# Designing a nanobody against the formaldehyde-activating enzyme GFA

The starting design was a 124-residue nanobody that met its target, the glutathione-dependent formaldehyde-activating protein GFA from Caballeronia, with all three of its CDR loops. None of the binders described here was made or assayed, so structures and binding effects alike are predictions.

Target sequence: MHEGRCACGAVRVRVTGTPKEVNRCHCMTCRRIHGAPFGVYAIFERKAVQISGDTRAWDSSSTGKRHHCPVCGSPVYLAFDGVDEIEVPTGIFDEIGLYPPEYEIWCKSAEPWHDAQGRPRFARGAPD

Starting nanobody: QVQLVESGGGLVQAGGSLRLSCAASRRSPYIRAMAWFRQAPGKEREFVAKIRSLGGSTTYGDSVKGRFTISRDKGKNTVYLQMDSLKPEDTAVYYCAATVSRRDGEYRYIKDYWGQGTQVTVSS

Predicted starting complex, target first:
């Protein structure tokens, strides 16, 4: 069991068990949402994730919902209608080093100085 | 599309060993887990073994635990099933399966892919 929080602490996230996968995403939406060159996500079954505190959702697509803290703006999780999994940005966890990424997606927009260190890389979310 | 190609099946005497391989196509999306299932004539498909990419953890069906070992070559999306102490009851078509997680932009899909199977026959 591990805990994370938004920057101000108003939203807290508790996860149980191990994630199904961990990735690093370089797409432009992830870059803009995080104000950073990428996002790193640990992906859990919905039932393994407990959220406390209020979030606001942004509909990032017809099925995608990105939740953030309405007080400080921190992105705290991403969910998709019809998918029984939740993606948690690993930067919100209290403990460092929990979830190293296993692979990288949307590398078409990765910074030219980024080094994937031998992880599998995909130009988009799947083979072109 | 992910294509899975099994190999290593054949005829073996009881007590013997075989090693199955399953290779995923080179340009496959991320494969979260790979698994082996088997189906004997007139029976339901049975779970044999699974290996997860995250952490490399393995799970086995009760009928094969202690006799079969699943392993993988992380660099090539290839899994192996080492089958030892084979019994006539292990006779079946063995299928490789892969669970693929795909996110493209702000859309997400999870899908399973199956190989065509390889025959294992254990004679008494």
């Amino acid at each position: 069991m591990h805990e994370g929080r938004c920057a101000c602490g108003a939203v807290r996230v508790r996860v149980t068990g191990t994630p199904k996968e961990v990735n690093r995403c370089h797409c432009m939406t992830c870059r803009r949402i995080h104000g950073a060159p990428f996002g790193v996500y640990a992906i859990f079954e919905r039932k393994a994730v407990q959220i406390s505190g209020d979030t606001r959702a942004w509909d990032s697509s017809s099925t995608g919902k990105r939740h953030h803290c309405p007080v400080c703006g921190s992105p705290v999780y991403l969910a998709f209608d019809g998918v029984d999994e939740i993606e948690v940005p690993t930067g919100i966890f209290d403990e460092i080093g929990l979830y190293p990424p296993e692979y990288e997606i949307w590398c078409k927009s990765a910074e030219p100085w980024h080094d994937a260190q031998g992880r599998p890389r995909f130009a988009r979310g799947a083979p072109d | 599309q992910v294509q899975l190609v099994e190999s290593g099946g054949g005829l073996v005497q009881a007590g013997g060993s075989l090693r199955l391989s399953c290779a995923a196509s080179r340009r496959s999306p991320y494969i979260r887990a790979m698994a082996w299932f088997r189906q004997a004539p007139g029976k339901e498909r049975e779970f044999v073994a699974k290996i997860r990419s995250l952490g490399g953890s393995t799970t086995y069906g009760d009928s094969v635990k202690g006799r079969f070992t699943i392993s993988r070559d992380k660099g090539k999306n290839t899994v192996y099933l080492q089958m030892d102490s084979l019994k006539p009851e292990d006779t079946a078509v063995y299928y490789c399966a892969a669970t693929v997680s795909r996110r493209d932009g702000e859309y997400r899909y999870i899908k399973d892919y199956w190989g065509q199977g390889t025959q294992v026959t254990v004679s008494s």

Residues are numbered sequentially along each chain, without an antibody numbering scheme. In CDR1, Y30 lay against the target's E21, E102 and Y103, and R32 paired with its E21 and E85. L54 of CDR2 rested on the target's P19 and E102. CDR3 supplied a series of salt bridges, from R103 to the target's E87, D104 to R124, E106 to R66, and R108 to E21, E85 and E87.

Each trial was built on, and compared with, the parent sequence, meaning the best design up to that point.

## Trial 1

The first substitutions were R to Y at position 32 and I to T at position 110. R32 had packed against the target's K20 and formed salt bridges with E21 and E85, while I110 had rested on E85.

The modelled interaction became weaker, and the variant could not be placed reliably on the target. Lost charge pairing is a plausible cause, although the smaller, more polar threonine may also have contributed.

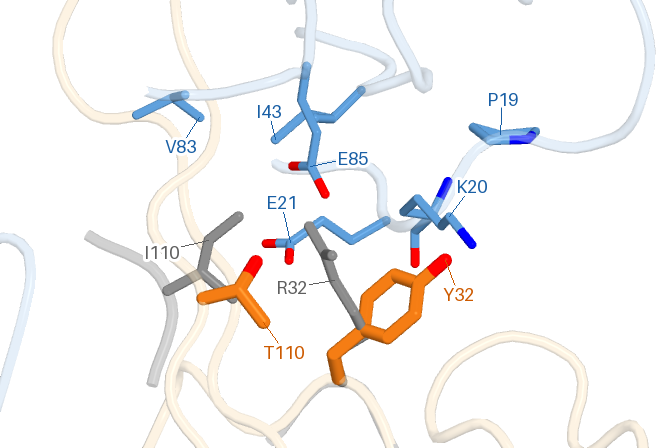
R to Y at position 32 and I to T at position 110, overlaid on the parent's pose, with old side chains in gray, new ones in orange and target residues, including K20, E21 and E85, in blue. The close-ups each come from a single predicted structure, whose polar contacts are dashed; a bond that most other predictions lack is treated as absent in the text.

## Trial 2

This trial combined S to K at position 28 with L to Y at position 54. S28 had only grazed the target's F122 and P127. L54 had packed against P19 and E102, with a backbone hydrogen bond to the latter.

The pair strengthened the modelled interaction, and the variant became the parent sequence. Y54 kept leucine's contacts and extended to the target's T18 and V22, whereas K28 merely brushed P127. Broader coverage by the aromatic ring is the likelier explanation, though neither substitution was tried alone. The gain came even as the binder's R108 lost its salt bridge to E85.

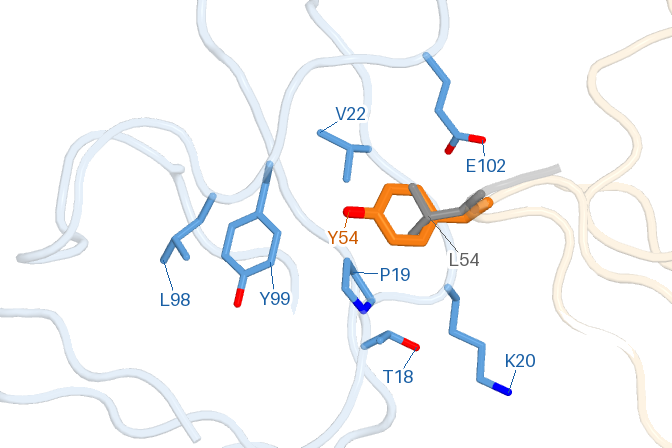
L to Y at position 54, with target residues T18, P19, V22 and E102.

## Trial 3

Next came Y to M at position 54 and R to M at position 108. Y54 had covered the target's T18, P19, V22 and E102. R108 had bridged to E21 and E87 while lying against F80 and V83.

The modelled interaction was much weaker, with no dependable pose. Methionine offers neither a flat ring nor a charge, and either loss could have been responsible.

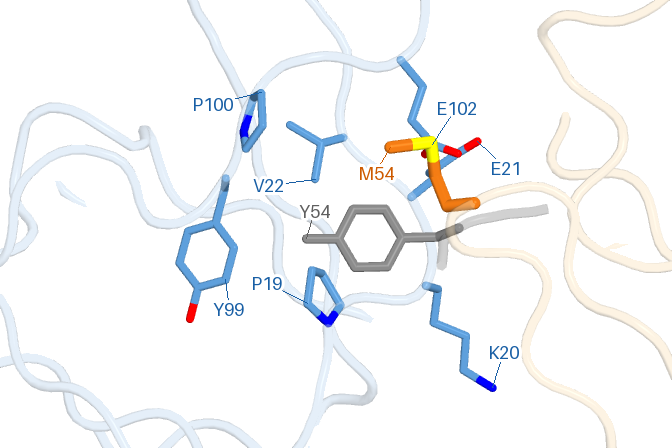
Y to M at position 54, overlaid on the parent's pose near target residues P19, V22 and E102.

## Trial 4

A single substitution, R to T at position 103, replaced an arginine that had packed against the target's F80 and lain close to the like-charged R66.

A large weakening of the modelled interaction followed, and no convincing complex emerged. Any relief of charge repulsion was apparently outweighed, perhaps because threonine is too short to pack as arginine did.

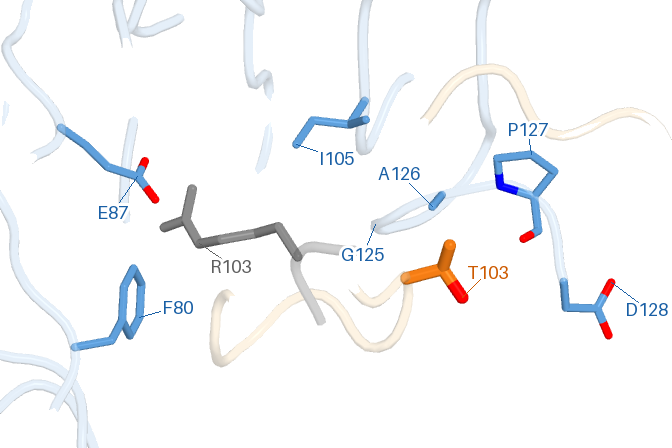
R to T at position 103, superimposed on the parent's pose with target residues F80, E87 and I105.

## Trial 5

Two neighbors in CDR2 changed, R to Q at position 52 and S to Y at position 53. Both had made only glancing contact, R52 with the target's T18 and K20, and S53 with E102.

The modelled interaction weakened. Q52 found no consistent partner, and Y53 still only skimmed E102. Elsewhere, the binder's Y30 lost its packing on E21 and its hydrogen bond to E102, and R32 moved near the like-charged K20. These shifts may have cost more than R103 gained by reaching the target's C25 and L78.

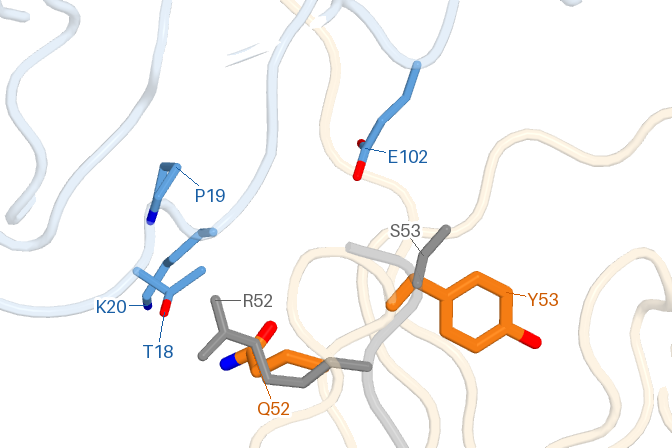
R to Q at position 52 and S to Y at position 53, with target residues T18, K20 and E102.

## Trial 6

The substitution R to L at position 108 was made alone. The arginine had combined salt bridges to the target's E21 and E87 with nonpolar contact to F80 and V83.

With leucine, the modelled interaction grew far weaker and the binding position became uncertain. Leucine could in principle suit the nonpolar residues, but it cannot pair with glutamates, which suggests that hydrophobicity alone was not enough here.

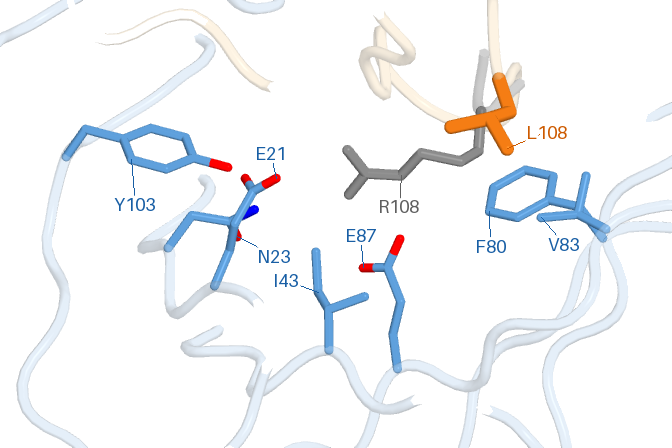
R to L at position 108, with target residues E21, F80, V83 and E87.

## Trial 7

Two tyrosines were replaced, by Y to R at position 30 and Y to L at position 107. Y30 had packed against the target's E21, E102 and Y103 and hydrogen-bonded to E102. Y107 had rested on S61 and hydrogen-bonded to S62.

The result was a much weaker modelled interaction. R30 formed a salt bridge with E21 and packed on Y103 and F122, and the binder's R108 regained E85. However, both tyrosine hydrogen bonds were gone, and L107 made only faint contacts. The added charge pairs apparently could not make up for those losses.

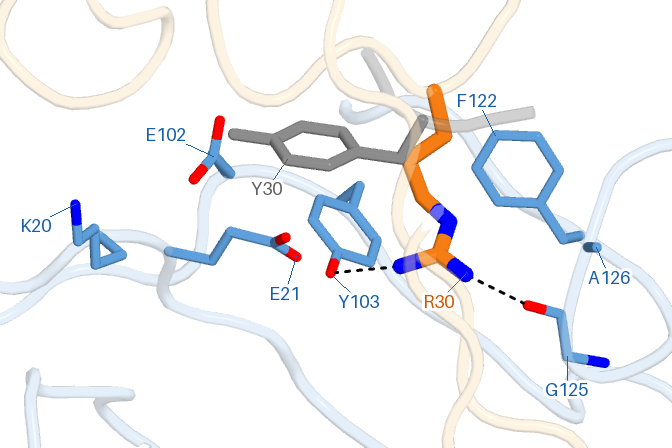
Y to R at position 30, with target residues E21, E102, Y103 and F122.

## Trial 8

Within CDR1, P to M at position 29 accompanied R to N at position 32. P29 had lain on the target's P127. R32 had packed against K20 and E21, with salt bridges to E21 and E85.

This variant's modelled interaction was weaker than the parent's. M29 reached both P127 and D128, but N32 offered only a hydrogen bond to E21. New salt bridges from the binder's R52 to E45 and R108 to E85 did not make up the difference. As in trial 1, removing R32 is the suspected cause, but a second substitution clouds the inference.

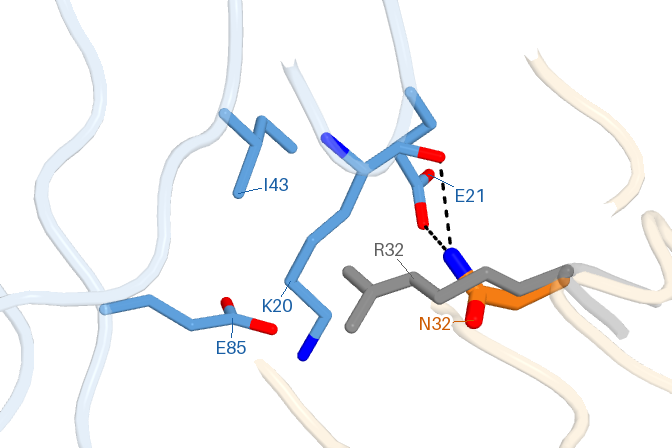
R to N at position 32, with target residues K20, E21 and E85.

## Trial 9

The substitution R to K at position 108 altered the side chain that had bridged to the target's E21 and E87 and packed against F80 and V83.

The modelled interaction was essentially unchanged, and the parent sequence was retained. K108 kept the nonpolar contacts and the bridge to E87, exchanging E21 for E85, while the binder's R32 drew near the target's K20. Set beside leucine in trial 6, this suggests that the site needed a positive charge on a long aliphatic stem, which either lysine or arginine could provide.

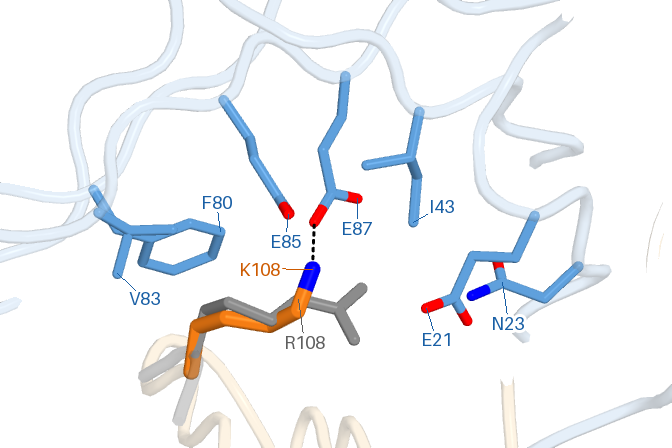
R to K at position 108, with target residues F80, V83, E85 and E87.

## Trial 10

Here Y to K at position 54 was paired with R to D at position 108. The tyrosine had covered the target's patch around P19 and V22, and the arginine had engaged E21, E87, F80 and V83.

The modelled interaction weakened sharply, leaving no trustworthy pose. Aspartate would probably be repelled by the target's glutamates, although the loss of the ring at position 54 may have added to the effect.

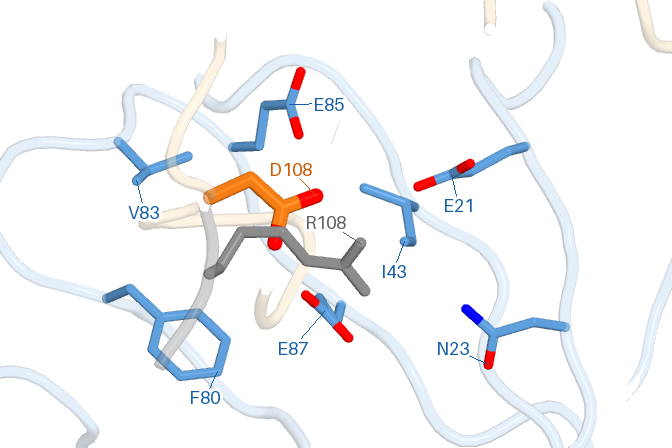
R to D at position 108, overlaid on the parent's pose near target residues E21, E85 and E87.

## Trial 11

The only substitution was R to G at position 52, where arginine had made slight contact with the target's T18 and K20.

The modelled interaction became far weaker, and no clear pose was found. Such light contacts do not explain the result. Glycine may have loosened CDR2 or removed support for neighboring side chains.

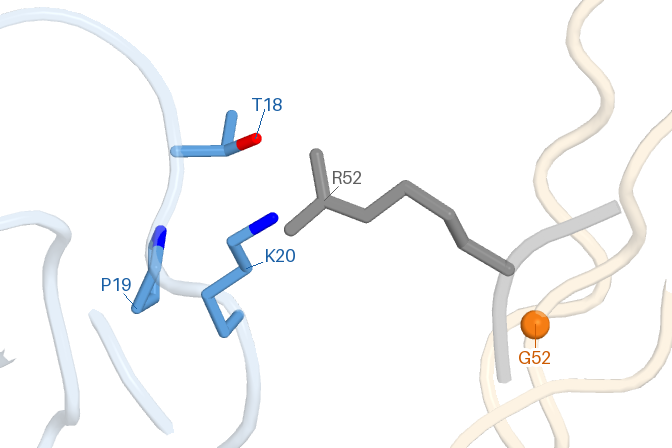
R to G at position 52, with target residues T18, P19 and K20.

## Trial 12

In CDR3, E to D at position 106 was combined with R to I at position 108. E106 had packed against the target's T29 and S60, hydrogen-bonded to S60 and, through the backbone, to S61, and formed a salt bridge with R66. R108 had paired with E21 and E87.

Together they greatly weakened the modelled interaction, and the complex was poorly defined. The shorter aspartate may have fallen short of its partners. However, leucine at position 108 had caused a large loss alone, so isoleucine might account for this one.

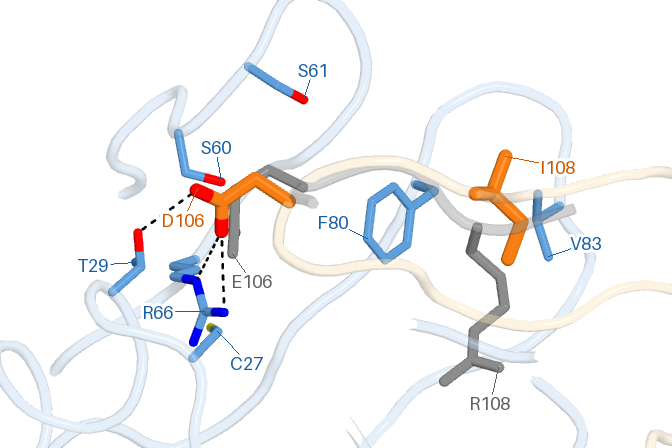
E to D at position 106 and R to I at position 108, with target residues S60, R66, F80 and V83.

## Trial 13

The substitutions were Y to D at position 30 and S to R at position 53. Y30 had sat against the target's E21, E102 and Y103, while S53 had just reached E102.

Much weaker modelled interaction resulted, without a reliable placement. D30 would put a negative charge beside the target's glutamates while giving up aromatic packing. The contribution of the bulky R53 could not be separated from this.

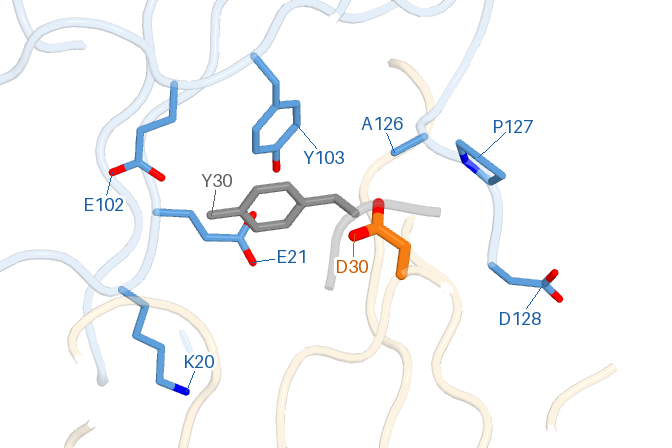
Y to D at position 30, with target residues E21, E102 and Y103.

## Trial 14

With R to S at position 103, a small polar residue replaced the arginine that had lain against the target's F80 and near R66.

The modelled interaction was far weaker, and the pose remained unresolved. This matched threonine in trial 4 and pointed to a need for arginine's length, its charge or both.

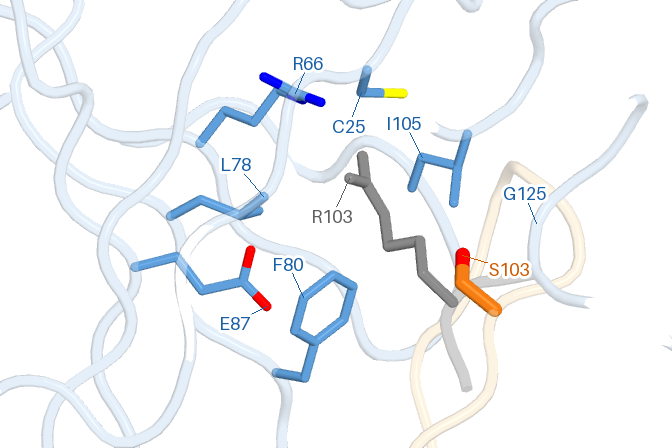
R to S at position 103, superimposed on the parent's pose with target residues R66, F80 and E87.

## Trial 15

This variant carried Y to R at position 30 and Y to E at position 54. Both tyrosines had touched the target's E102, with Y30 also contacting E21 and Y103, and Y54 contacting T18, P19 and V22.

The pair left the modelled interaction much weaker and gave no credible pose. E54 may have been repelled by E102, but R30 had also accompanied a large loss in trial 7, so both remain suspects.

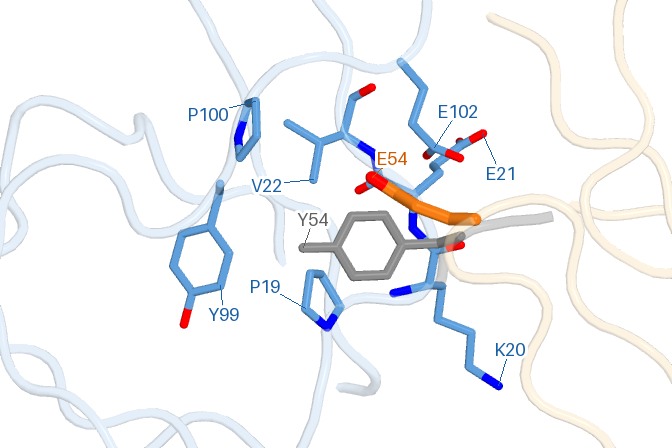
Y to E at position 54, overlaid on the parent's pose near target residues P19, E21 and E102.

## Trial 16

The substitution P to L at position 29 replaced a proline that had packed against the target's P127.

The modelled interaction became stronger, and this variant replaced the parent sequence. L29 still lay on P127, while the binder's neighboring K28 gained a hydrogen bond to the backbone of the target's R121. Removing proline's constraint may have let CDR1 settle more favorably. Methionine might have done likewise in trial 8, with any benefit masked by the loss of R32.

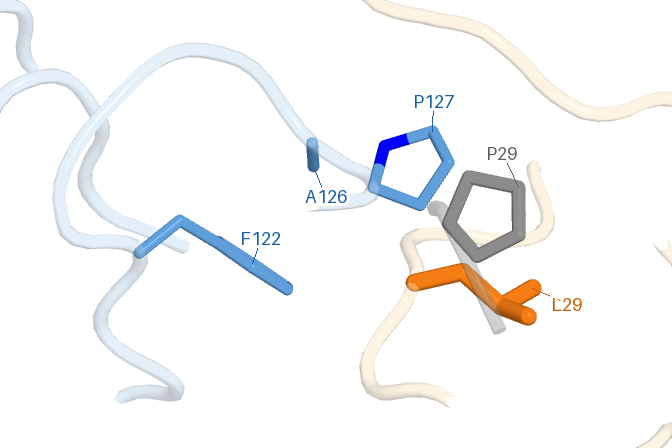
P to L at position 29, with target residues F122, A126 and P127.

## The resulting design

The best design overall came from trial 16 and carried S to K at position 28, P to L at position 29 and L to Y at position 54. Its modelled interaction was much stronger than that of the starting design, although the predicted interface was only moderately certain.

Final nanobody: QVQLVESGGGLVQAGGSLRLSCAASRRKLYIRAMAWFRQAPGKEREFVAKIRSYGGSTTYGDSVKGRFTISRDKGKNTVYLQMDSLKPEDTAVYYCAATVSRRDGEYRYIKDYWGQGTQVTVSS

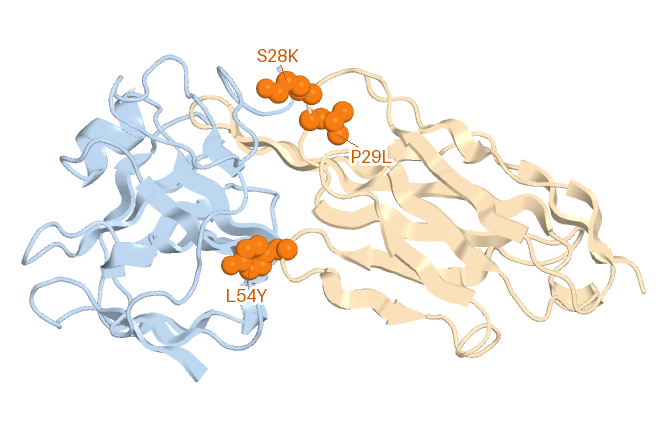
The final complex, with the target in pale blue, the binder in pale orange and the side chains that differ from the start as orange spheres.

## What the target wants from a binder

The predictions favor long, positively charged side chains over the target's glutamates and the nonpolar surface beside them. Arginine or lysine suited binder position 108. Arginine was preferred at 103, where in the final design it paired with the target's E87 and packed against C25, Y41, L78 and F80. Arginine at 52 also appeared worth keeping despite its sparse contacts.

On evidence from paired substitutions, the predictions also favor R32 facing the target's E21 and E85, and tyrosines at binder positions 30 and 54 around E102. Leucine was preferred to proline at 29, with K28 beside it reaching the target's R121 backbone. The binder's D104 and E106 complemented the target's R124 and R66, though neither was varied alone.

The predictions argue against aliphatic or acidic residues at 108, small polar residues at 103, glycine at 52, and charged replacements for the tyrosines at 30 and 54.